# Fitting a nanobody to a BamD-like domain

A proline, the only standard amino acid whose side chain loops back onto its own backbone, sits just past the end of a helix in our target, a BamD-like domain-containing outer membrane lipoprotein from Desulfuromonadales.

Target sequence: MTIMKLFCNKSSMTLAMLTVLASLMTPPAFSYEIDESNTFIEGLAAYQQGIFSSAINILENWIKEYPDSLILDLGLYWLAQSYYQVGNQREAARYISLFFSVYPESPLIATIDHDFKNLAKRY

Starting nanobody: EVQLVESGGGLVQPGGSLRLSCAASGRTRNIYAMGWFRQAPGQEREFVALIIRSDGSTDYSDSAKGRFTISRDNAKNTVYLQMNSLKPEDTGVYFCAARLVLGELFRYWGQGTQVTVSS

Co-folded model of the target and the binder:
Amino acid sequence: MTIMKLFCNKSSMTLAMLTVLASLMTPPAFSYEIDESNTFIEGLAAYQQGIFSSAINILENWIKEYPDSLILDLGLYWLAQSYYQVGNQREAARYISLFFSVYPESPLIATIDHDFKNLAKRY
Amino acid sequence: EVQLVESGGGLVQPGGSLRLSCAASGRTRNIYAMGWFRQAPGQEREFVALIIRSDGSTDYSDSAKGRFTISRDNAKNTVYLQMNSLKPEDTGVYFCAARLVLGELFRYWGQGTQVTVSS
Repeated sequence: MTIMKLFCNKSSMTLAMLTVLASLMTPPAFSYEIDESNTFIEGLAAYQQGIFSSAINILENWIKEYPDSLILDLGLYWLAQSYYQVGNQREAARYISLFFSVYPESPLIATIDHDFKNLAKRY
Repeated sequence: EVQLVESGGGLVQPGGSLRLSCAASGRTRNIYAMGWFRQAPGQEREFVALIIRSDGSTDYSDSAKGRFTISRDNAKNTVYLQMNSLKPEDTGVYFCAARLVLGELFRYWGQGTQVTVSS
């Protein structure tokens, strides 16, 4: 039985039917992955524009919403960078230290500059 | 999503030993810690042991210290609980749990494995 037949049988709920149809056209799994990627890209774009407080807010929310992301190491890295840019060395050190602890095999390690690595040791 | 599967439970006499296993699958890259909790009938779930994935450091409840050892095999995404000198008070359902990076609570839970210590 098709989903369209089910909705046609509920003609008295026209608004509810349109809402449910829109939801079914975007499967939750695809929506989750698209939202994960778009939110991360927004955080990175804020960083690239020099709007570091916005990058912090977006990336912290991103980590909270997508804690199982395959790119969480990128999230930790750019969040630490954003805190460093606003002068919050303590939070920058916290996140970069966590990055080194959890992801010692990350390919990002080779790209991290010496001063940032030293920040992790200092706190 | 992370999925946790326990095994190794069973019936054992007092003074005996069991080794529980917990295999993690799915998006395991962001697991910070794994641990064991247990629940006796009519009791609240209680902490038993945990191990930190990155450095292998461990923590134990007072009741587990000296008798239980938690260990890991990161290549298999598996943790183990070696339980020695078992007592009837250790009877219960043992749950594996996982805590994510930056998580304050254990987010993922297995279905549990029964351990019964009885003559």

Every structure and binding outcome here comes from computation, with nothing measured at the bench. Residues are numbered sequentially along each chain, without an antibody numbering scheme. Each design is compared with its parent, the best sequence so far. The first parent is the starting nanobody, which has no reliably predicted position on the target.

## 1. L102W

Q: What does a bigger hydrophobic side chain do in CDR3, where the binder's Leu102 has no known partner?

A: Predicted affinity falls. The tryptophan version also lacks a dependable pose, so contacts cannot explain the drop, and leucine stays.

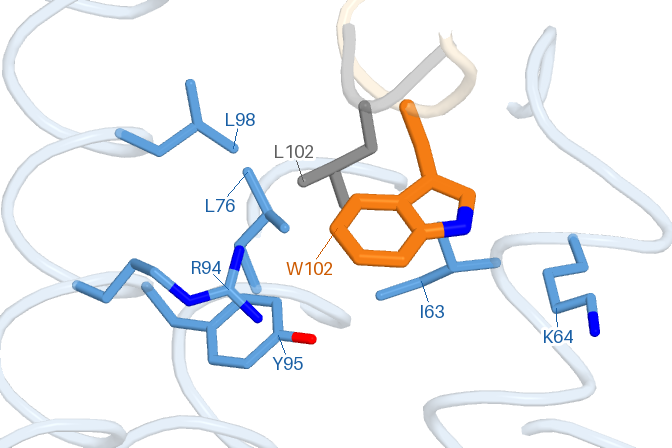
L102W near the target's Ile63, Tyr95 and Leu98, with the old side chain gray, the new one orange and target residues blue. Here and below, any dashes link polar atoms that lie close in one sampled model; some don't hold up in repeat predictions, and the text doesn't count them.

## 2. L102P

Q: How does the same unplaced leucine compare with proline, which restricts the backbone?

A: Proline is computed to be unfavorable and is dropped. The binding position remains uncertain, leaving no contacts to interpret.

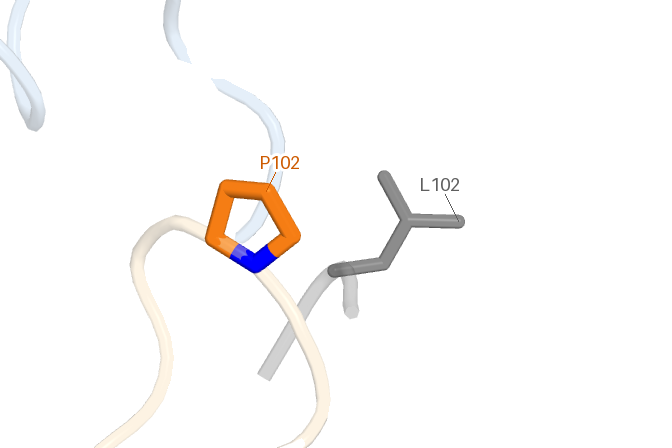
L102P, with the old binder overlaid on the new pose and no target residue near enough to draw.

## 3. N30G

Q: The binder's Asn30, in CDR1, has no established contacts. What happens if glycine replaces it?

A: The substitution is predicted to be harmful, so asparagine remains. Glycine removes a hydrogen-bonding amide and loosens the backbone, but without a trustworthy pose neither effect can be blamed.

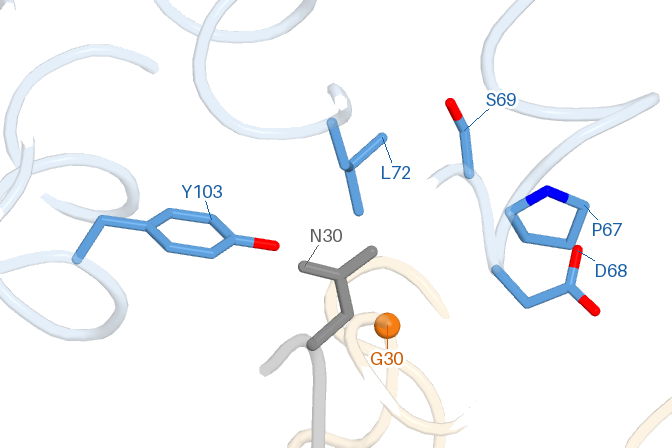
N30G beside the target's Pro67, Ser69, Leu72 and Tyr103.

## 4. Y108R

Q: What about a positive charge in place of the binder's Tyr108, a CDR3 aromatic with no assigned partner?

A: Predicted affinity goes down, and the parent stands. The arginine version does not settle on the target either, so the cause is unclear.

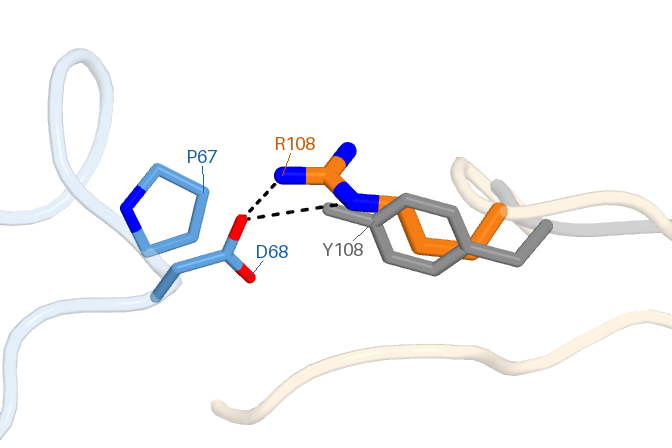
Y108R with the target's Pro67 and Asp68.

## 5. R29I

Q: The binder's Arg29, in CDR1, cannot yet be placed against the target. How does branched, nonpolar isoleucine fare here?

A: Isoleucine is computed to be unfavorable and is set aside. No convincing complex emerges to show why.

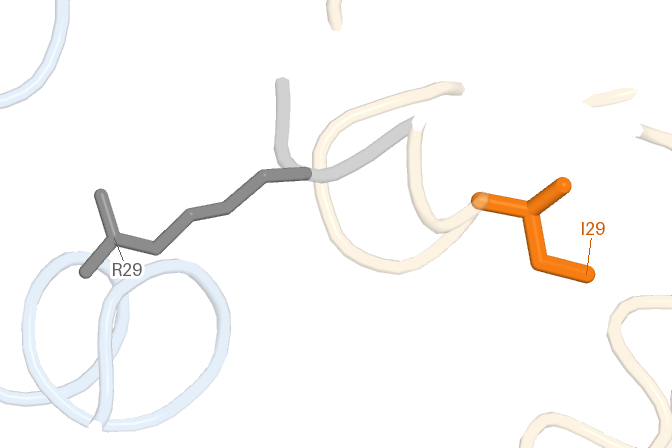
R29I, with the old binder superimposed on the new pose and no target residue within drawing range.

## 6. Y32F

Q: The binder's Tyr32, also in CDR1, has no defined contacts. What does removing its hydroxyl do?

A: Predicted affinity falls, so tyrosine is kept. The hydroxyl may matter, but the pose is too uncertain to give it a role.

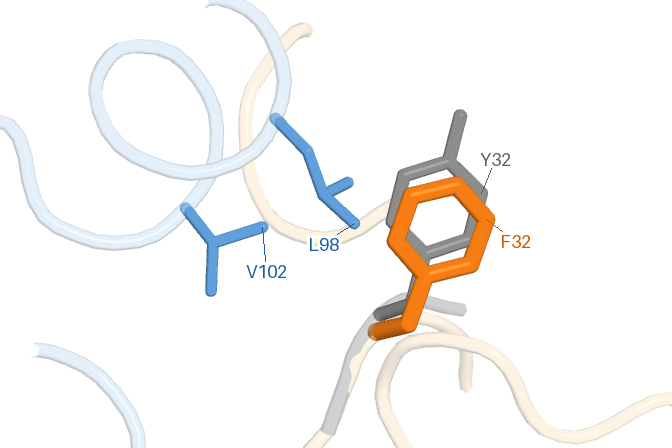
Y32F next to the target's Leu98 and Val102.

## 7. G103Q

Q: The binder's Gly103, in CDR3, has no side chain and no known contacts. What does glutamine do there?

A: Predicted affinity rises sharply, and this design becomes the parent. The nanobody now takes a credible pose, with Gln103 resting against the target's Pro67. Glutamine's slender side chain may cover part of the proline ring while leaving its amide available to water. One contact seems little for so large a gain, so replacing a flexible glycine may also steady CDR3.

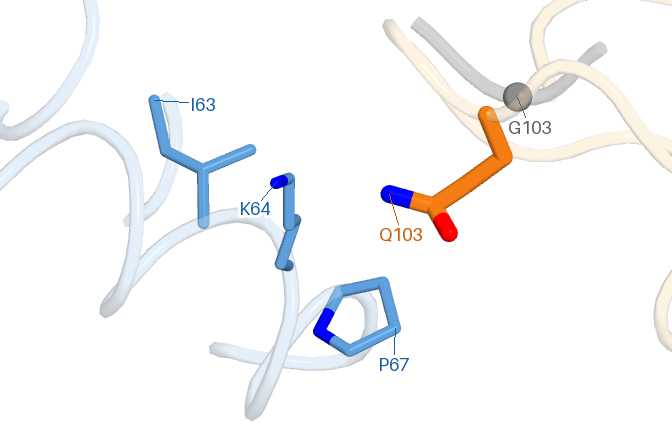
G103Q with the target's Ile63, Lys64 and Pro67.

## 8. R27Y

Q: In CDR1, the binder's Arg27 forms a salt bridge with the target's Glu33 and lies against its Leu70. What if it becomes tyrosine?

A: The substitution is predicted to be helpful, and the parent now carries R27Y/G103Q. Tyr27 keeps the contact with Leu70 and hydrogen-bonds to that residue's backbone. The salt bridge goes, as does a hydrogen bond from the binder's Arg29 to the Leu70 backbone. An aromatic ring plausibly suits the leucine better, and salt bridges exposed to water are often worth little.

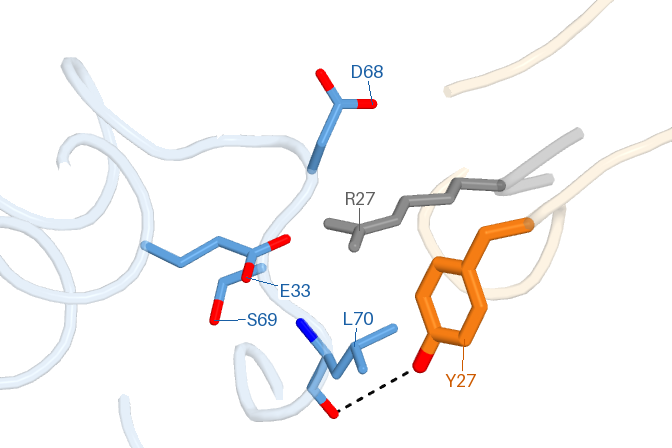
R27Y among the target's Glu33, Asp68, Ser69 and Leu70.

## 9. L102W

Q: In this parent, the binder's Leu102 nestles against the target's Ile63, Tyr95 and Leu98. How does tryptophan do now?

A: It is computed to be strongly unfavorable and is discarded. The design loses its defined pose. These helical target residues probably form a hydrophobic recess that fits leucine but not a rigid double ring.

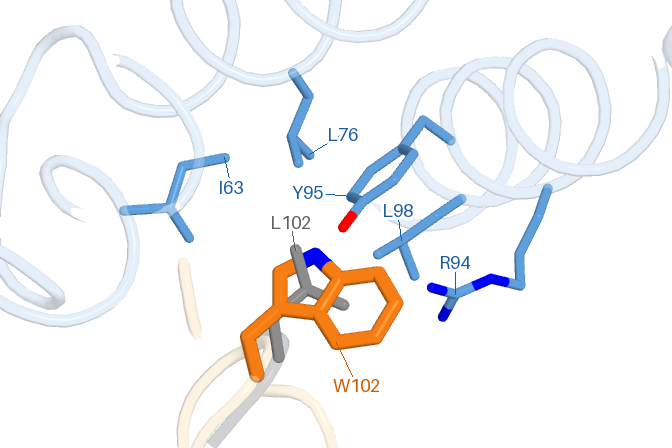
L102W with the target's Ile63, Leu76, Tyr95 and Leu98.

## 10. Q103Y

Q: The binder's Gln103 leans on the target's Pro67. Aromatic rings often stack on proline, so what does tyrosine do?

A: Predicted affinity falls steeply, and glutamine stays. No reliable pose survives. Since glycine also does poorly, this spot seems to need a side chain, but perhaps one narrower and more flexible than tyrosine.

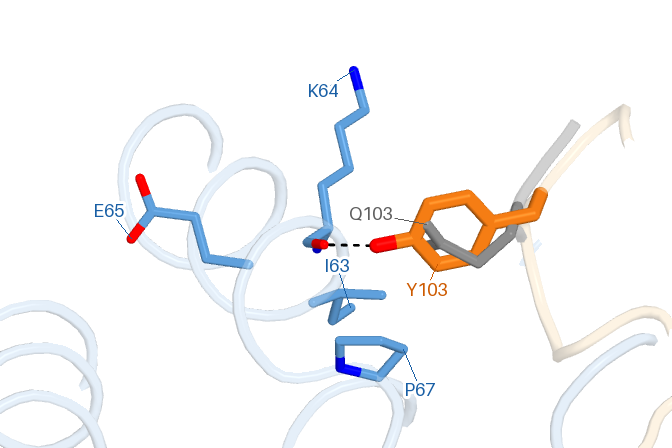
Q103Y near the target's Ile63, Lys64, Glu65 and Pro67.

## 11. L100T

Q: The binder's Leu100, in CDR3, sits against the target's Pro67 and Asp68. What follows from shortening it to polar threonine?

A: This is predicted to be very harmful, so leucine is retained. Thr100 only grazes Pro67, and the binder's Tyr108 stops packing against Asp68. The binder's Val101 and Leu102 pick up the target's Leu76, while its Glu1 comes close to the like-charged Asp68. Threonine probably lacks leucine's reach and shape, letting the interface shift to a poorer fit.

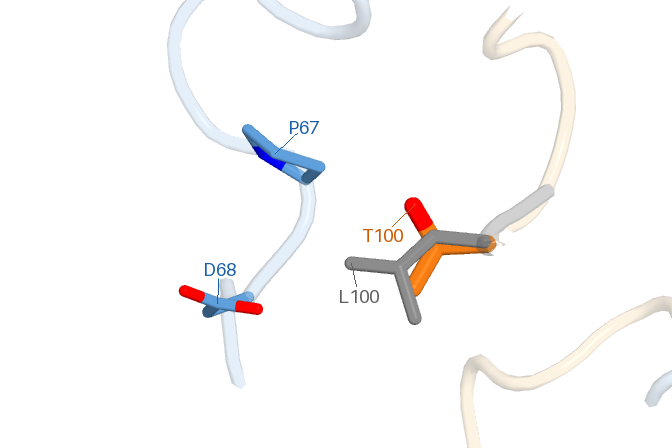
L100T beside the target's Pro67 and Asp68.

## 12. N30V

Q: The binder's Asn30 now hydrogen-bonds to the target's Tyr103 and to the backbone of its Pro67 and Ser69, and it touches Leu72. How does similarly sized valine compare?

A: Predicted affinity drops heavily, and the parent is unchanged. The nanobody can no longer be placed with confidence. Valine, like glycine earlier, has no side-chain donor or acceptor, so asparagine's amide is likely what anchors this position.

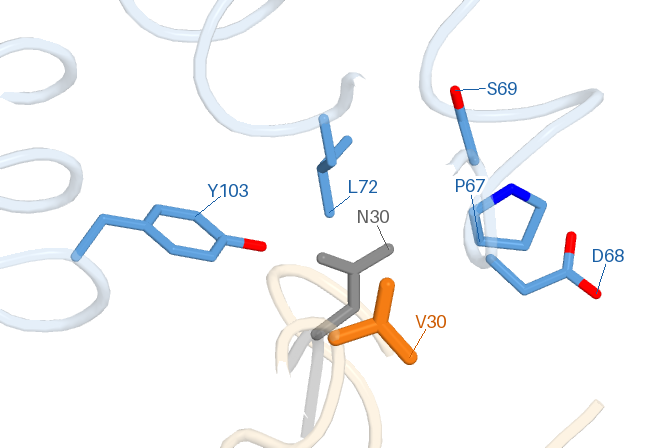
N30V with the target's Pro67, Ser69, Leu72 and Tyr103.

## 13. V101A

Q: In CDR3, the binder's Val101 contacts the target's Leu72, Leu98 and Val102. What does trimming it to alanine do?

A: Alanine is computed to be highly unfavorable and is not kept. The pose becomes uncertain. A lone methyl group probably cannot fill the space among these nonpolar side chains.

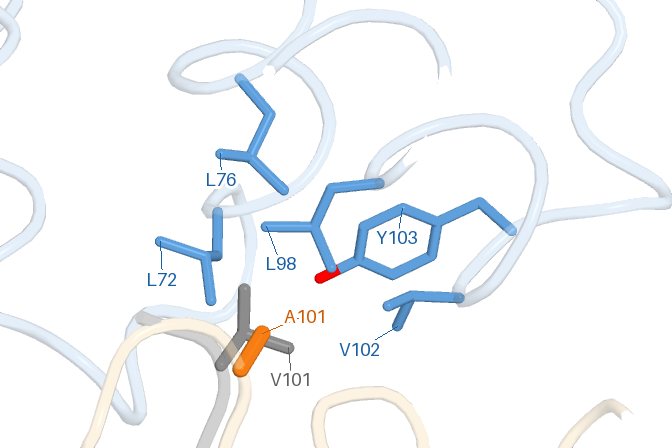
V101A among the target's Leu72, Leu76, Leu98 and Val102.

## 14. S54T

Q: The binder's Ser54, in CDR2, touches the target's Ser101. What does threonine's extra methyl group change?

A: The substitution is predicted to be harmless but brings no clear gain, so serine stays. Thr54 touches the target's Ser101 and Val102, and the binder's Arg53 gains a hydrogen bond to the backbone of that valine. Meanwhile, the binder's Arg29 loses its salt bridge to the target's Asp73 and its contact with Tyr103. The gains and losses may simply cancel.

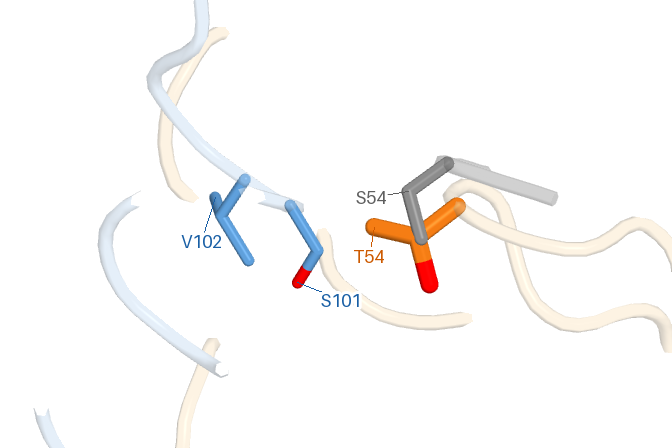
S54T next to the target's Ser101 and Val102.

## 15. L100F

Q: What happens if the binder's Leu100, lying against the target's Pro67 and Asp68, grows into phenylalanine?

A: Predicted affinity falls a long way, and leucine remains. Phe100 keeps both contacts, but its surroundings change. The target's Asp68 loses a salt bridge with the binder's Arg107 and a hydrogen bond with the binder's Tyr108. The hydrogen bond to the target's Leu70 backbone passes from the binder's Tyr27 to Arg29, and Gln103 gains one to the target's Ile63 backbone. The ring likely displaces the polar partners of Asp68. With threonine also doing badly, leucine's shape appears to matter.

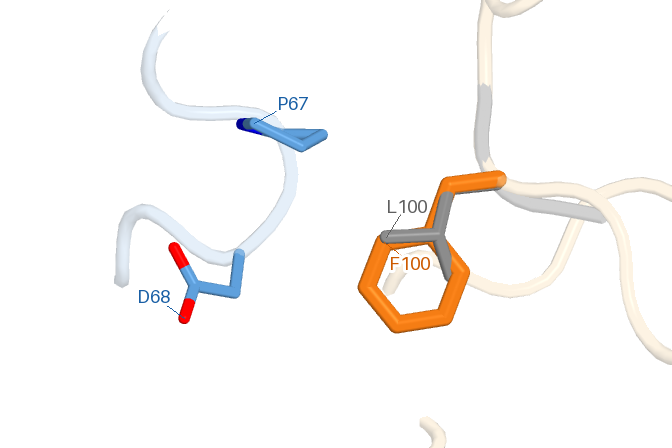
L100F with the target's Pro67 and Asp68.

## What this target wants

The best design overall is R27Y/G103Q. It is predicted to bind far better than the starting nanobody, with moderate confidence in the modelled interface.

Its sequence: EVQLVESGGGLVQPGGSLRLSCAASGYTRNIYAMGWFRQAPGQEREFVALIIRSDGSTDYSDSAKGRFTISRDNAKNTVYLQMNSLKPEDTGVYFCAARLVLQELFRYWGQGTQVTVSS

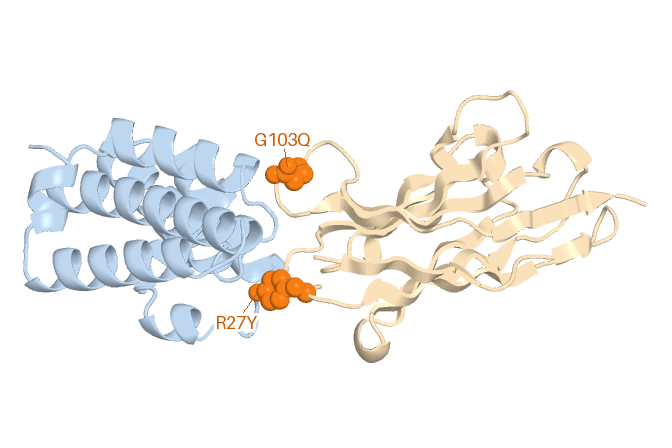
The whole final complex, with the target pale blue, the binder pale orange and the side chains that differ from the start as orange spheres.

The predictions favor closely fitted aliphatic side chains in CDR3. The binder's Leu100 covers the target's Pro67 and Asp68, while its Val101 and Leu102 occupy the hydrophobic helical surface around the target's Leu98. Beside them, binder position 103 does best with glutamine against Pro67.

Around this core, they favor hydrogen-bonding partners for the target's loop from Pro67 to Leu70. The binder's Asn30 and Tyr27 bond to its backbone, while Arg107 and Tyr108 engage the target's Asp68. The binder's Arg29 pairs with the target's Asp73, and its Tyr32 rests on the target's Leu98. Replacing Arg29, Tyr32 or Tyr108 is computed to be unfavorable, though each was tested only before a dependable pose existed. Binder position 54 accepts serine or threonine.

The predictions argue against aromatic bulk at binder positions 100, 102 and 103, smaller side chains at 100 and 101, proline at 102, glycine at 103, and losing the amide at 30.